Mutating a nanobody against a Gluconacetobacter histidine kinase

Target, a histidine kinase from Gluconacetobacter (possibly one domain of it): MTDKTESNDAESSAGAHRTRRVLHDVRGLLSPAVLMADKLTTHPDPQVRDAAECILNAVEQAVGRLKDLVPQPEPG

Starting nanobody (VHH): QVQLVESGGGSVQAGGSLRLSCAASGSISGFIVMGWYRQAPGKQRELVAAIDDNGNTDYADFVKGRFTISRDNAKNTVYLQMNSLKPEDTAVYYCKAYKLFELPDSSESRYWGQGTQVTVSS

Computed backbone of the complex, before any changes:
Amino acid sequence: MTDKTESNDAESSAGAHRTRRVLHDVRGLLSPAVLMADKLTTHPDPQVRDAAECILNAVEQAVGRLKDLVPQPEPG
Amino acid sequence: QVQLVESGGGSVQAGGSLRLSCAASGSISGFIVMGWYRQAPGKQRELVAAIDDNGNTDYADFVKGRFTISRDNAKNTVYLQMNSLKPEDTAVYYCKAYKLFELPDSSESRYWGQGTQVTVSS
Repeated sequence: MTDKTESNDAESSAGAHRTRRVLHDVRGLLSPAVLMADKLTTHPDPQVRDAAECILNAVEQAVGRLKDLVPQPEPG
Repeated sequence: QVQLVESGGGSVQAGGSLRLSCAASGSISGFIVMGWYRQAPGKQRELVAAIDDNGNTDYADFVKGRFTISRDNAKNTVYLQMNSLKPEDTAVYYCKAYKLFELPDSSESRYWGQGTQVTVSS
């Protein structure tokens, strides 16, 4: 039984750092778009409101799926 | 569990001021947009002001100039300074926050507070 845990952990940790950096950058790029779309969710025109909600839902789901790529640290 | 807790509501005379606060319990970071909405009886909920994590702000046309939104980035706390209050500002004010950084077993990206009543008398 060979111990390969050290090599996999280091490679996995480096990949996790890159993925967290990309997700951070994506979040920063999306921040002003979310701010503007959120404003439109109370627009007087219901077609504008519906479009704004569609955009926000899509952004939320897309980023939520990207988070699946980031390993979570063990609690405690 | 993350909860948004509003405080600072109450009753004032027209022309008066109030300062609303909203803090996230549980100290979870990652909120990219925080803001305030209001809803008067029989009316639709409407944006009052919002602020992103870079300090960009957005105000509804009806409150521009009278209200100021700010946030303490380290504490996930947003404030609304409300000056020159008018009776038409009477409403329940709700804190809202966006978090675009969710785990698969947590599906929530939008958080709402329970609301705080603001009443402005003539």

The site is mostly helical and spans two stretches of the target, R27 to P44 and E53 to K67. It mixes nonpolar residues (V34, L35, L56, V63) with acidic ones (D38, E53, E60) and basic ones (R27, K39, K67). At the start, the nanobody's CDR1 and CDR2 loops and two framework residues meet the first stretch, while CDR3 reaches across both.

All structures and effects here come from comparing computed interfaces, and none is measured. Each candidate is made from the incumbent, the best design so far, and judged against it. Numbering is sequential along each chain, and residues belong to the nanobody unless marked as the target's.

1. What does N54R/Y98R/F101L do to the starting design? Prediction: It ranks higher and becomes the incumbent. In CDR3, Y98 hydrogen-bonds to target D38, whereas R98 forms salt bridges with target D38 and E60 and still lies against target L56. A long, positive side chain plausibly suits this mix of acid and grease. In CDR2, R54 turns a faint touch on target G28 and S31 into packing. L101 gives up most of F101's contact with target L23, R27 and K67. No single mutation can be credited.

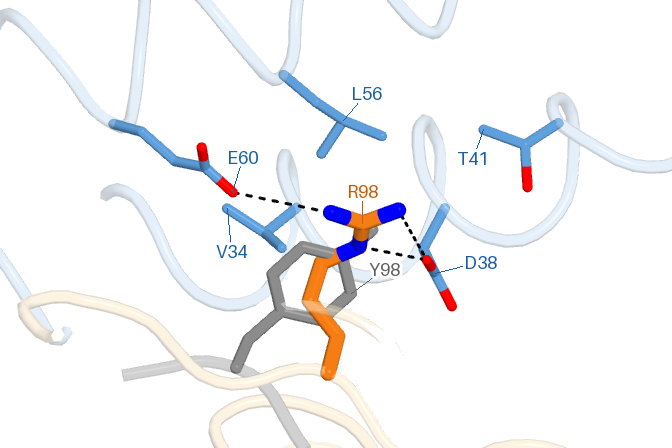
Y98R beside target V34, D38, L56 and E60, with the old side chain gray, the new one orange and the target's residues blue. Throughout, dashed lines are the polar contacts of just the one model drawn; the text follows the consensus of the predictions, so the two can differ.

2. How does D52N/E102P fare? Prediction: The pair is helpful, and both mutations are carried forward. In CDR2, N52 keeps the aspartate's contacts with target S31 and L35 and adds a hydrogen bond to the S31 backbone, probably because an amide can donate as well as accept. In CDR3, E102 has no steady partner and P102 only brushes target E60, though proline may stiffen the loop. Its neighbor L101 gains contact with target K67.

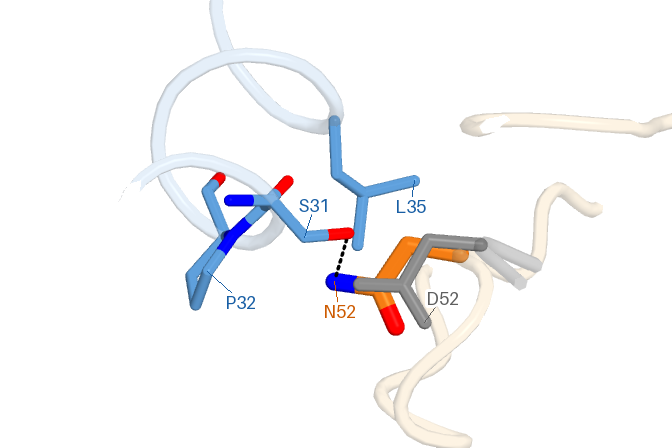
D52N with target S31, P32 and L35.

3. What follows from D58F/L100F/S109D? Prediction: This candidate ranks far lower. F58 in CDR2 lies against target L35 and K39 but loses the salt bridge to K39. In CDR3, F100 extends leucine's contact with target V63 to V34, V59 and E60, while L101 comes off target V63 and K67. D109 puts a negative charge near target E60. Repulsion and crowding are both plausible causes.

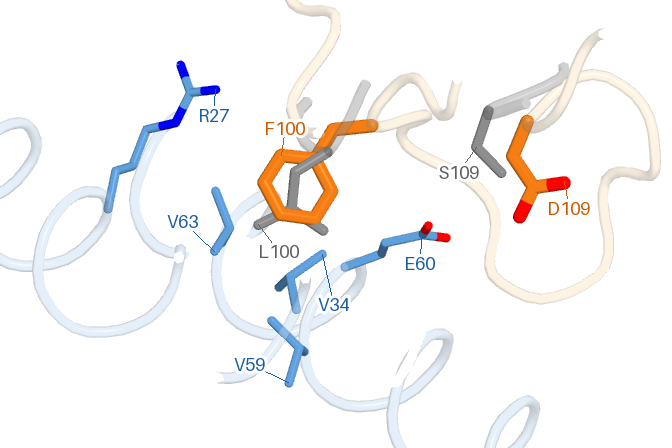
L100F and S109D with target R27, V34, V59, E60 and V63.

4. What is the effect of D53N/L100Y? Prediction: It is very harmful. In the incumbent, D53 of CDR2 hydrogen-bonds to target S31 and L100 rests on target V63. The candidate cannot be placed on the target with confidence, so no new contacts explain the result. A ring at 100 is again involved, but D53N may be equally responsible.

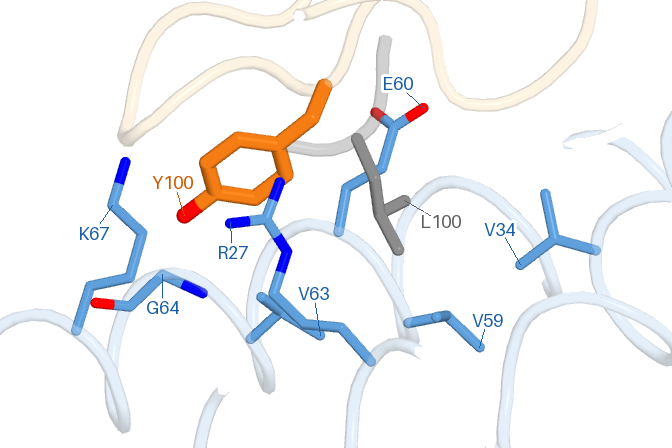
L100Y with target R27, V34, V59, E60, V63 and K67.

5. What happens with R54L alone? Prediction: The design ranks lower. R54 lies against target G28 and hydrogen-bonds to its backbone. Leucine rests on target S31 instead and has no side-chain donor, while L101 loses target V63. Glycine leaves the target's backbone accessible here, which seems to reward a long polar side chain.

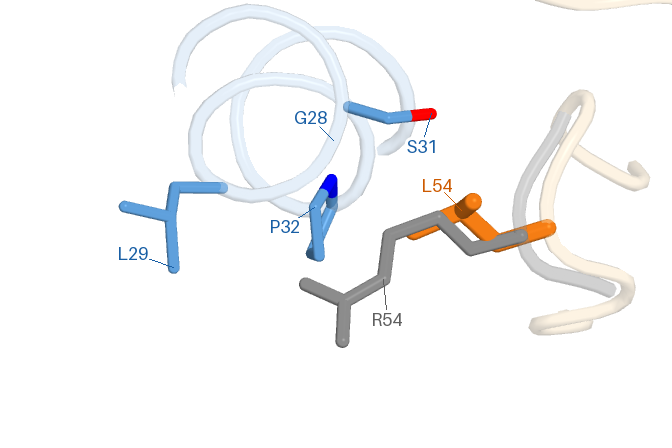
R54L with target G28, L29, S31 and P32.

6. Where does R98M/P102L land? Prediction: It ranks far lower than the incumbent. M98 preserves arginine's packing on target D38 and L56, but not the salt bridge to D38. L102 trades proline's light touch on target E60 for contact with target K67, and L101 slips off target V63. The missing charge is a likely cost, although losing the proline may also matter.

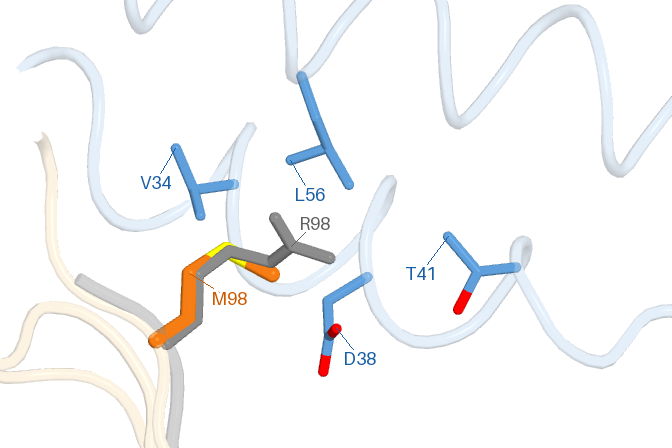
R98M with target V34, D38, T41 and L56.

7. How does D58E/S109G/R110K compare? Prediction: The combination is harmful. Both charge pairs survive, E58 with target K39 and K110 in CDR3 with target E53, and E58 adds contact with target L35. G109 loses serine's faint touch on target E60. Elsewhere, L100 moves from target V63 to V34 and L101 leaves target K67, so a more flexible CDR3 may be sitting less well.

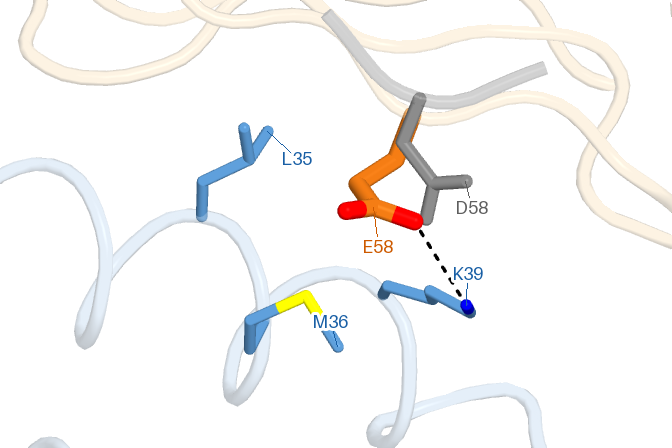
D58E with target L35, M36 and K39.

8. What does R54H do? Prediction: This single mutation ranks far lower. Histidine still lies against target G28 but misses the backbone hydrogen bond. Packing is also lost between N52 and target L35, D58 and target K39, and L101 and target V63. Together with R54L, this suggests that arginine's reach and hydrogen bonding matter more than simply covering G28.

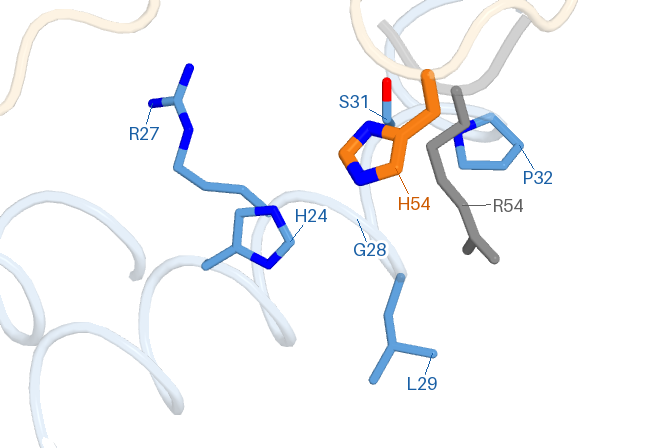
R54H with target H24, R27, G28, S31 and P32.

9. What comes of D58V? Prediction: It is harmless, ranking about level, and the incumbent stays. Valine gives up the salt bridge to target K39 but keeps contact with target M36 and K39 and adds target L35. The extra nonpolar contact may offset the lost charge pair.

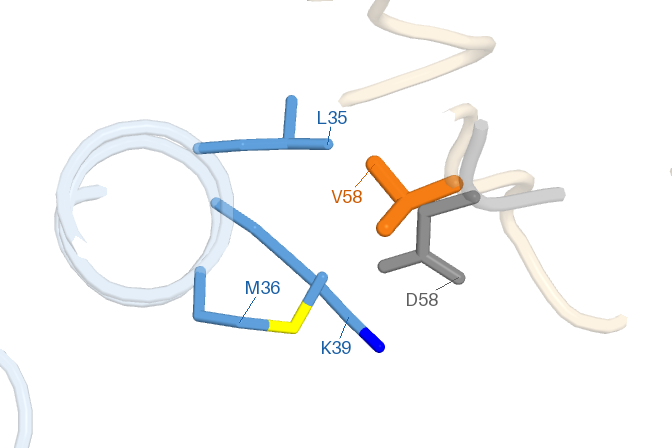
D58V with target L35, M36 and K39.

10. What difference does S109T make? Prediction: It is helpful and joins the incumbent. Serine and threonine both only graze target E60, so direct contact does not explain the gain. L101 now packs against target E60, which hints that the branched threonine helps position CDR3.

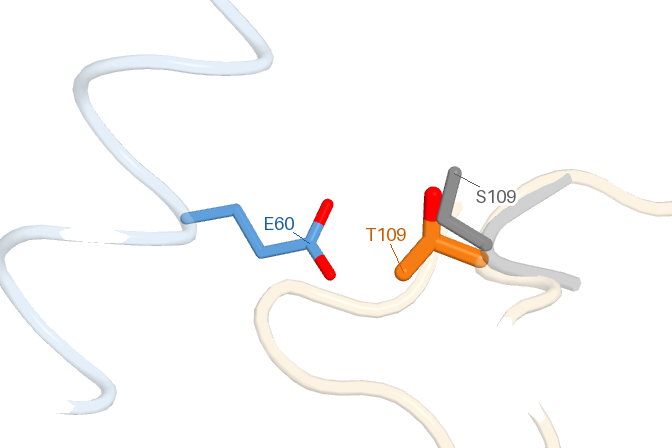
S109T with target E60.

11. How does N56L/D58V perform? Prediction: The pair ranks lower. In CDR2, L56 settles on target P32 and L35, which asparagine only brushes, and V58 again swaps a salt bridge for nonpolar contact. But N52 loses its packing and backbone hydrogen bond at target S31, and L101 leaves target E60, even as R98 and T109 engage it. Since D58V was harmless on the previous incumbent, suspicion falls on N56L.

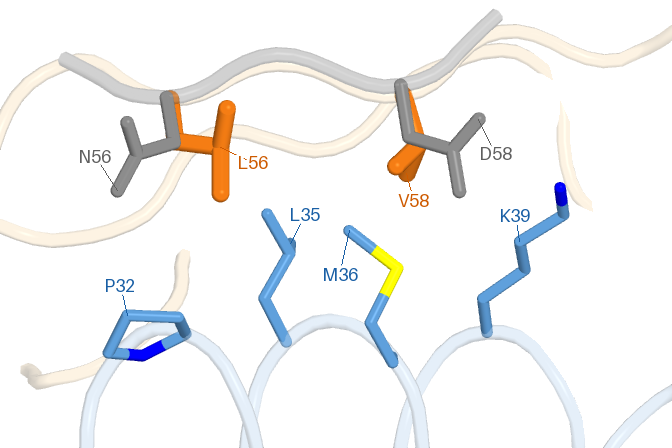
N56L and D58V with target P32, L35, M36 and K39.

12. What about G30T/D58V? Prediction: The ranking is essentially unchanged, so neither mutation is kept. G30 in CDR1 has no steady contact, whereas T30 hydrogen-bonds through its backbone to target R27. V58 covers target L35, M36 and K39 in place of the salt bridge. The added hydrogen bond brings no clear net gain.

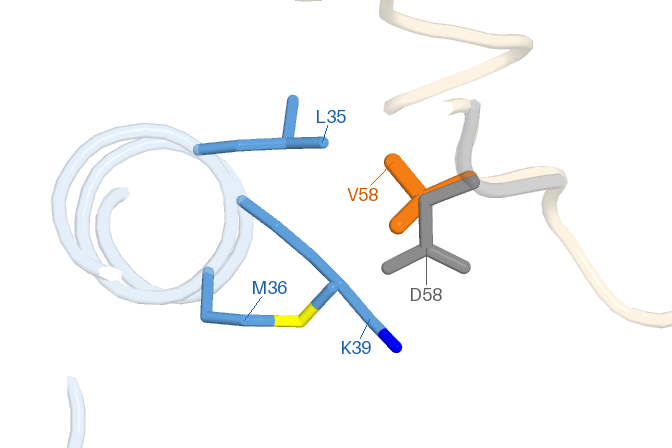
D58V with target L35, M36 and K39.

13. What is the result of G30T/N56L/D58V? Prediction: The trio is harmless, and the incumbent stands. T30 again bonds to target R27, the new leucine covers target P32 and L35, and V58 behaves as before. N52 loses its hydrogen bond to the target S31 backbone but, unlike in candidate 11, keeps its packing there. G30T appears to offset the cost of the other two mutations.

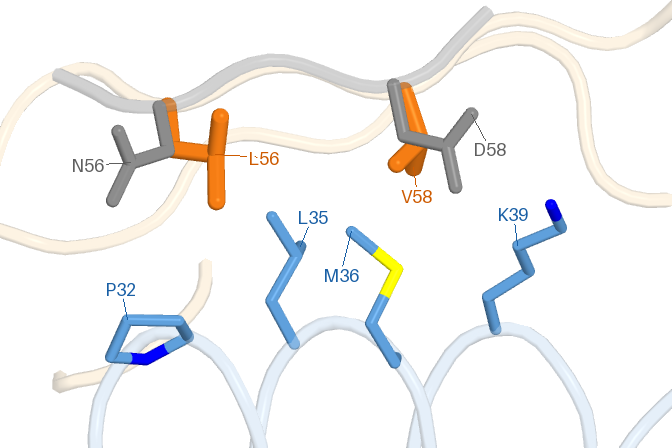
N56L and D58V with target P32, L35, M36 and K39.

14. How does S29F/N56L/D58V rank? Prediction: It ranks lower. Neither serine nor phenylalanine at 29 in CDR1 makes steady contact. The new residues at 56 and 58 again cover the patch around target L35, while N52 loses both its packing and its backbone hydrogen bond at target S31. P102 also leaves target E60. The ring seems to offer no compensation.

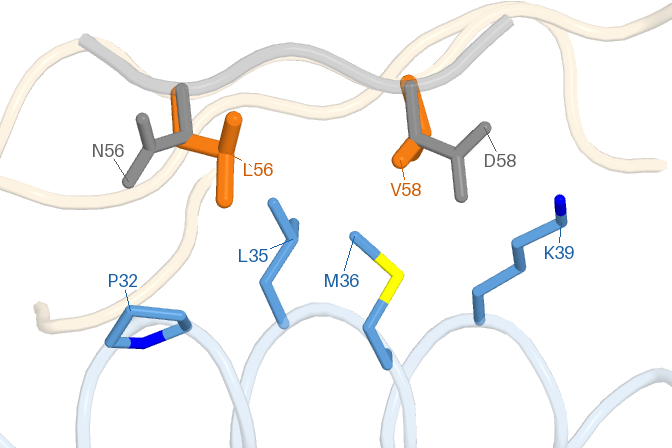
N56L and D58V with target P32, L35, M36 and K39.

15. What does N56L/D58V/K99S bring? Prediction: It is harmful. K99 in CDR3 has no steady partner, and S99 just grazes target E60. The leucine at 56 now reaches target M36 as well as P32 and L35. Otherwise the gains and losses repeat candidate 11, including N52's at target S31, which suggests that K99S changes little.

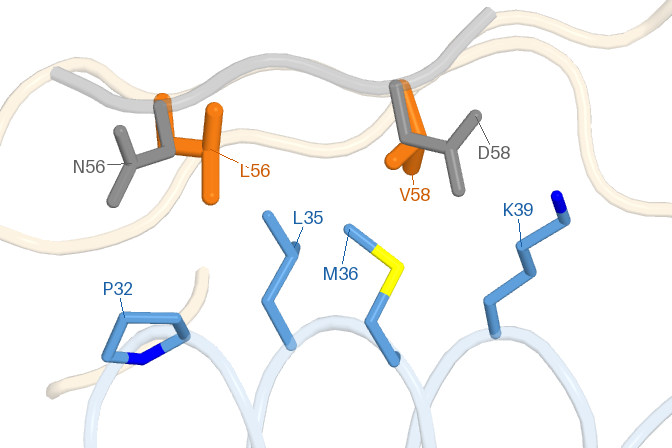
N56L and D58V with target P32, L35, M36 and K39.

16. What happens with R98W? Prediction: The mutation is very harmful. Arginine pairs with target D38 and lies against target L56, whereas the tryptophan design finds no reliable placement on the target. With no contacts to inspect, lost charge and excess bulk are only plausible explanations, but the effect does belong to this one position.

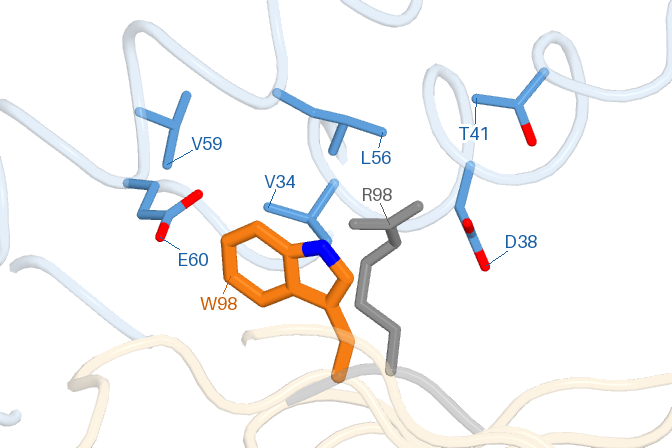
R98W with target V34, D38, T41, L56, V59 and E60.

17. Where does N56H/L100F/L101M come out? Prediction: It ranks far lower. Like asparagine, H56 touches the target only lightly. F100 exchanges target R27 and V63 for E60, and M101 merely brushes target E60, where leucine packs on E60, V63 and K67. I32 and N52 also lose packing on target S31. Leaving the nonpolar target V63 uncovered may be part of the cost.

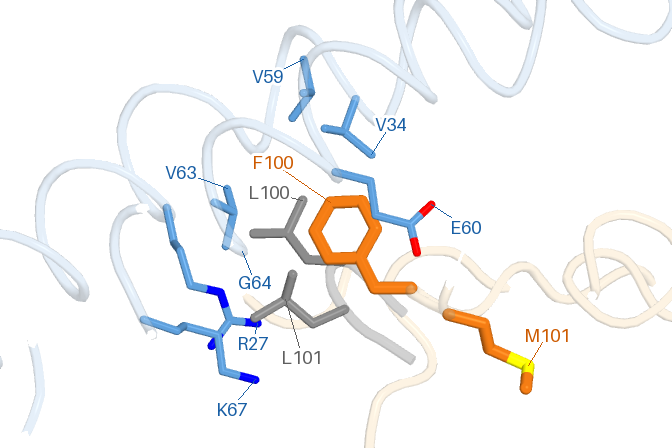
L100F and L101M with target R27, E60, V63 and K67.

18. What is the outcome of K96R/R98F/T109K? Prediction: This candidate ranks lower. In CDR3, R96 keeps lysine's salt bridge to target D38 and hydrogen bond to target T41. F98 adds contact with target V34 but loses arginine's bridge to D38, while K109 gains a bridge to target E60. L100 leaves target R27 for V59 and E60. The new charge pair may not make up for the one lost at 98.

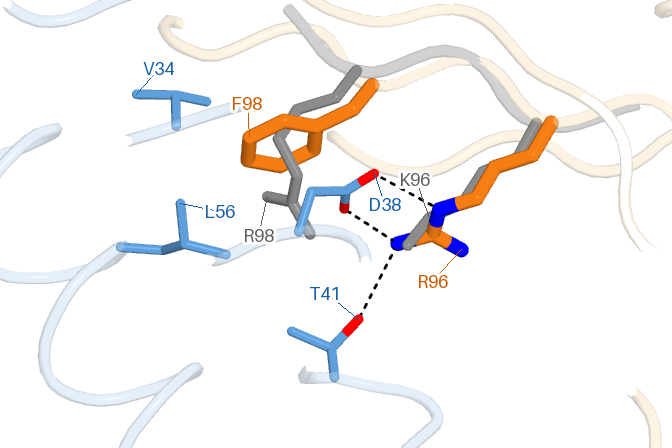
K96R and R98F with target V34, D38, T41 and L56.

The best design overall is candidate 10, which carries D52N/N54R/Y98R/F101L/E102P/S109T. It ranks far higher than the start, and its interface is predicted with confidence.

Final sequence: QVQLVESGGGSVQAGGSLRLSCAASGSISGFIVMGWYRQAPGKQRELVAAINDRGNTDYADFVKGRFTISRDNAKNTVYLQMNSLKPEDTAVYYCKARKLLPLPDSSETRYWGQGTQVTVSS

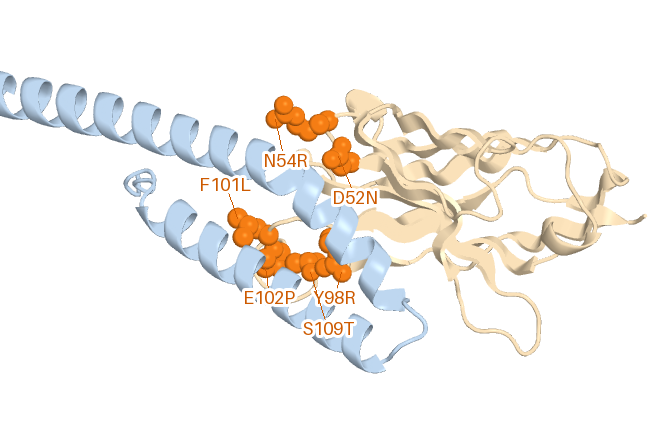
The final complex, with the target pale blue, the nanobody pale orange and the side chains that differ from the start as orange spheres.

What does this target want from a binder? The predictions favor positive side chains facing its acids: K96 and R98 at target D38, and R110 at target E53. At 98, every candidate that replaces arginine ranks lower. They also favor leucines at 100 and 101 over target V63, with P102 and T109 near target E60. Around target S31 they favor the hydrogen bonds of N52 and D53, with arginine rather than leucine or histidine at 54. I32 and V33 cover target V34 and L35, and framework residues Y37 and L47 meet target T42 and K39. Position 58 accepts either aspartate or valine.

The predictions disfavor tryptophan at 98 and, less certainly because they are seen only in combinations, rings at 100, an acid at 109 and mutations at 56 that pull N52 off target S31. Added contact is not expected to strengthen binding when it displaces the contacts already there.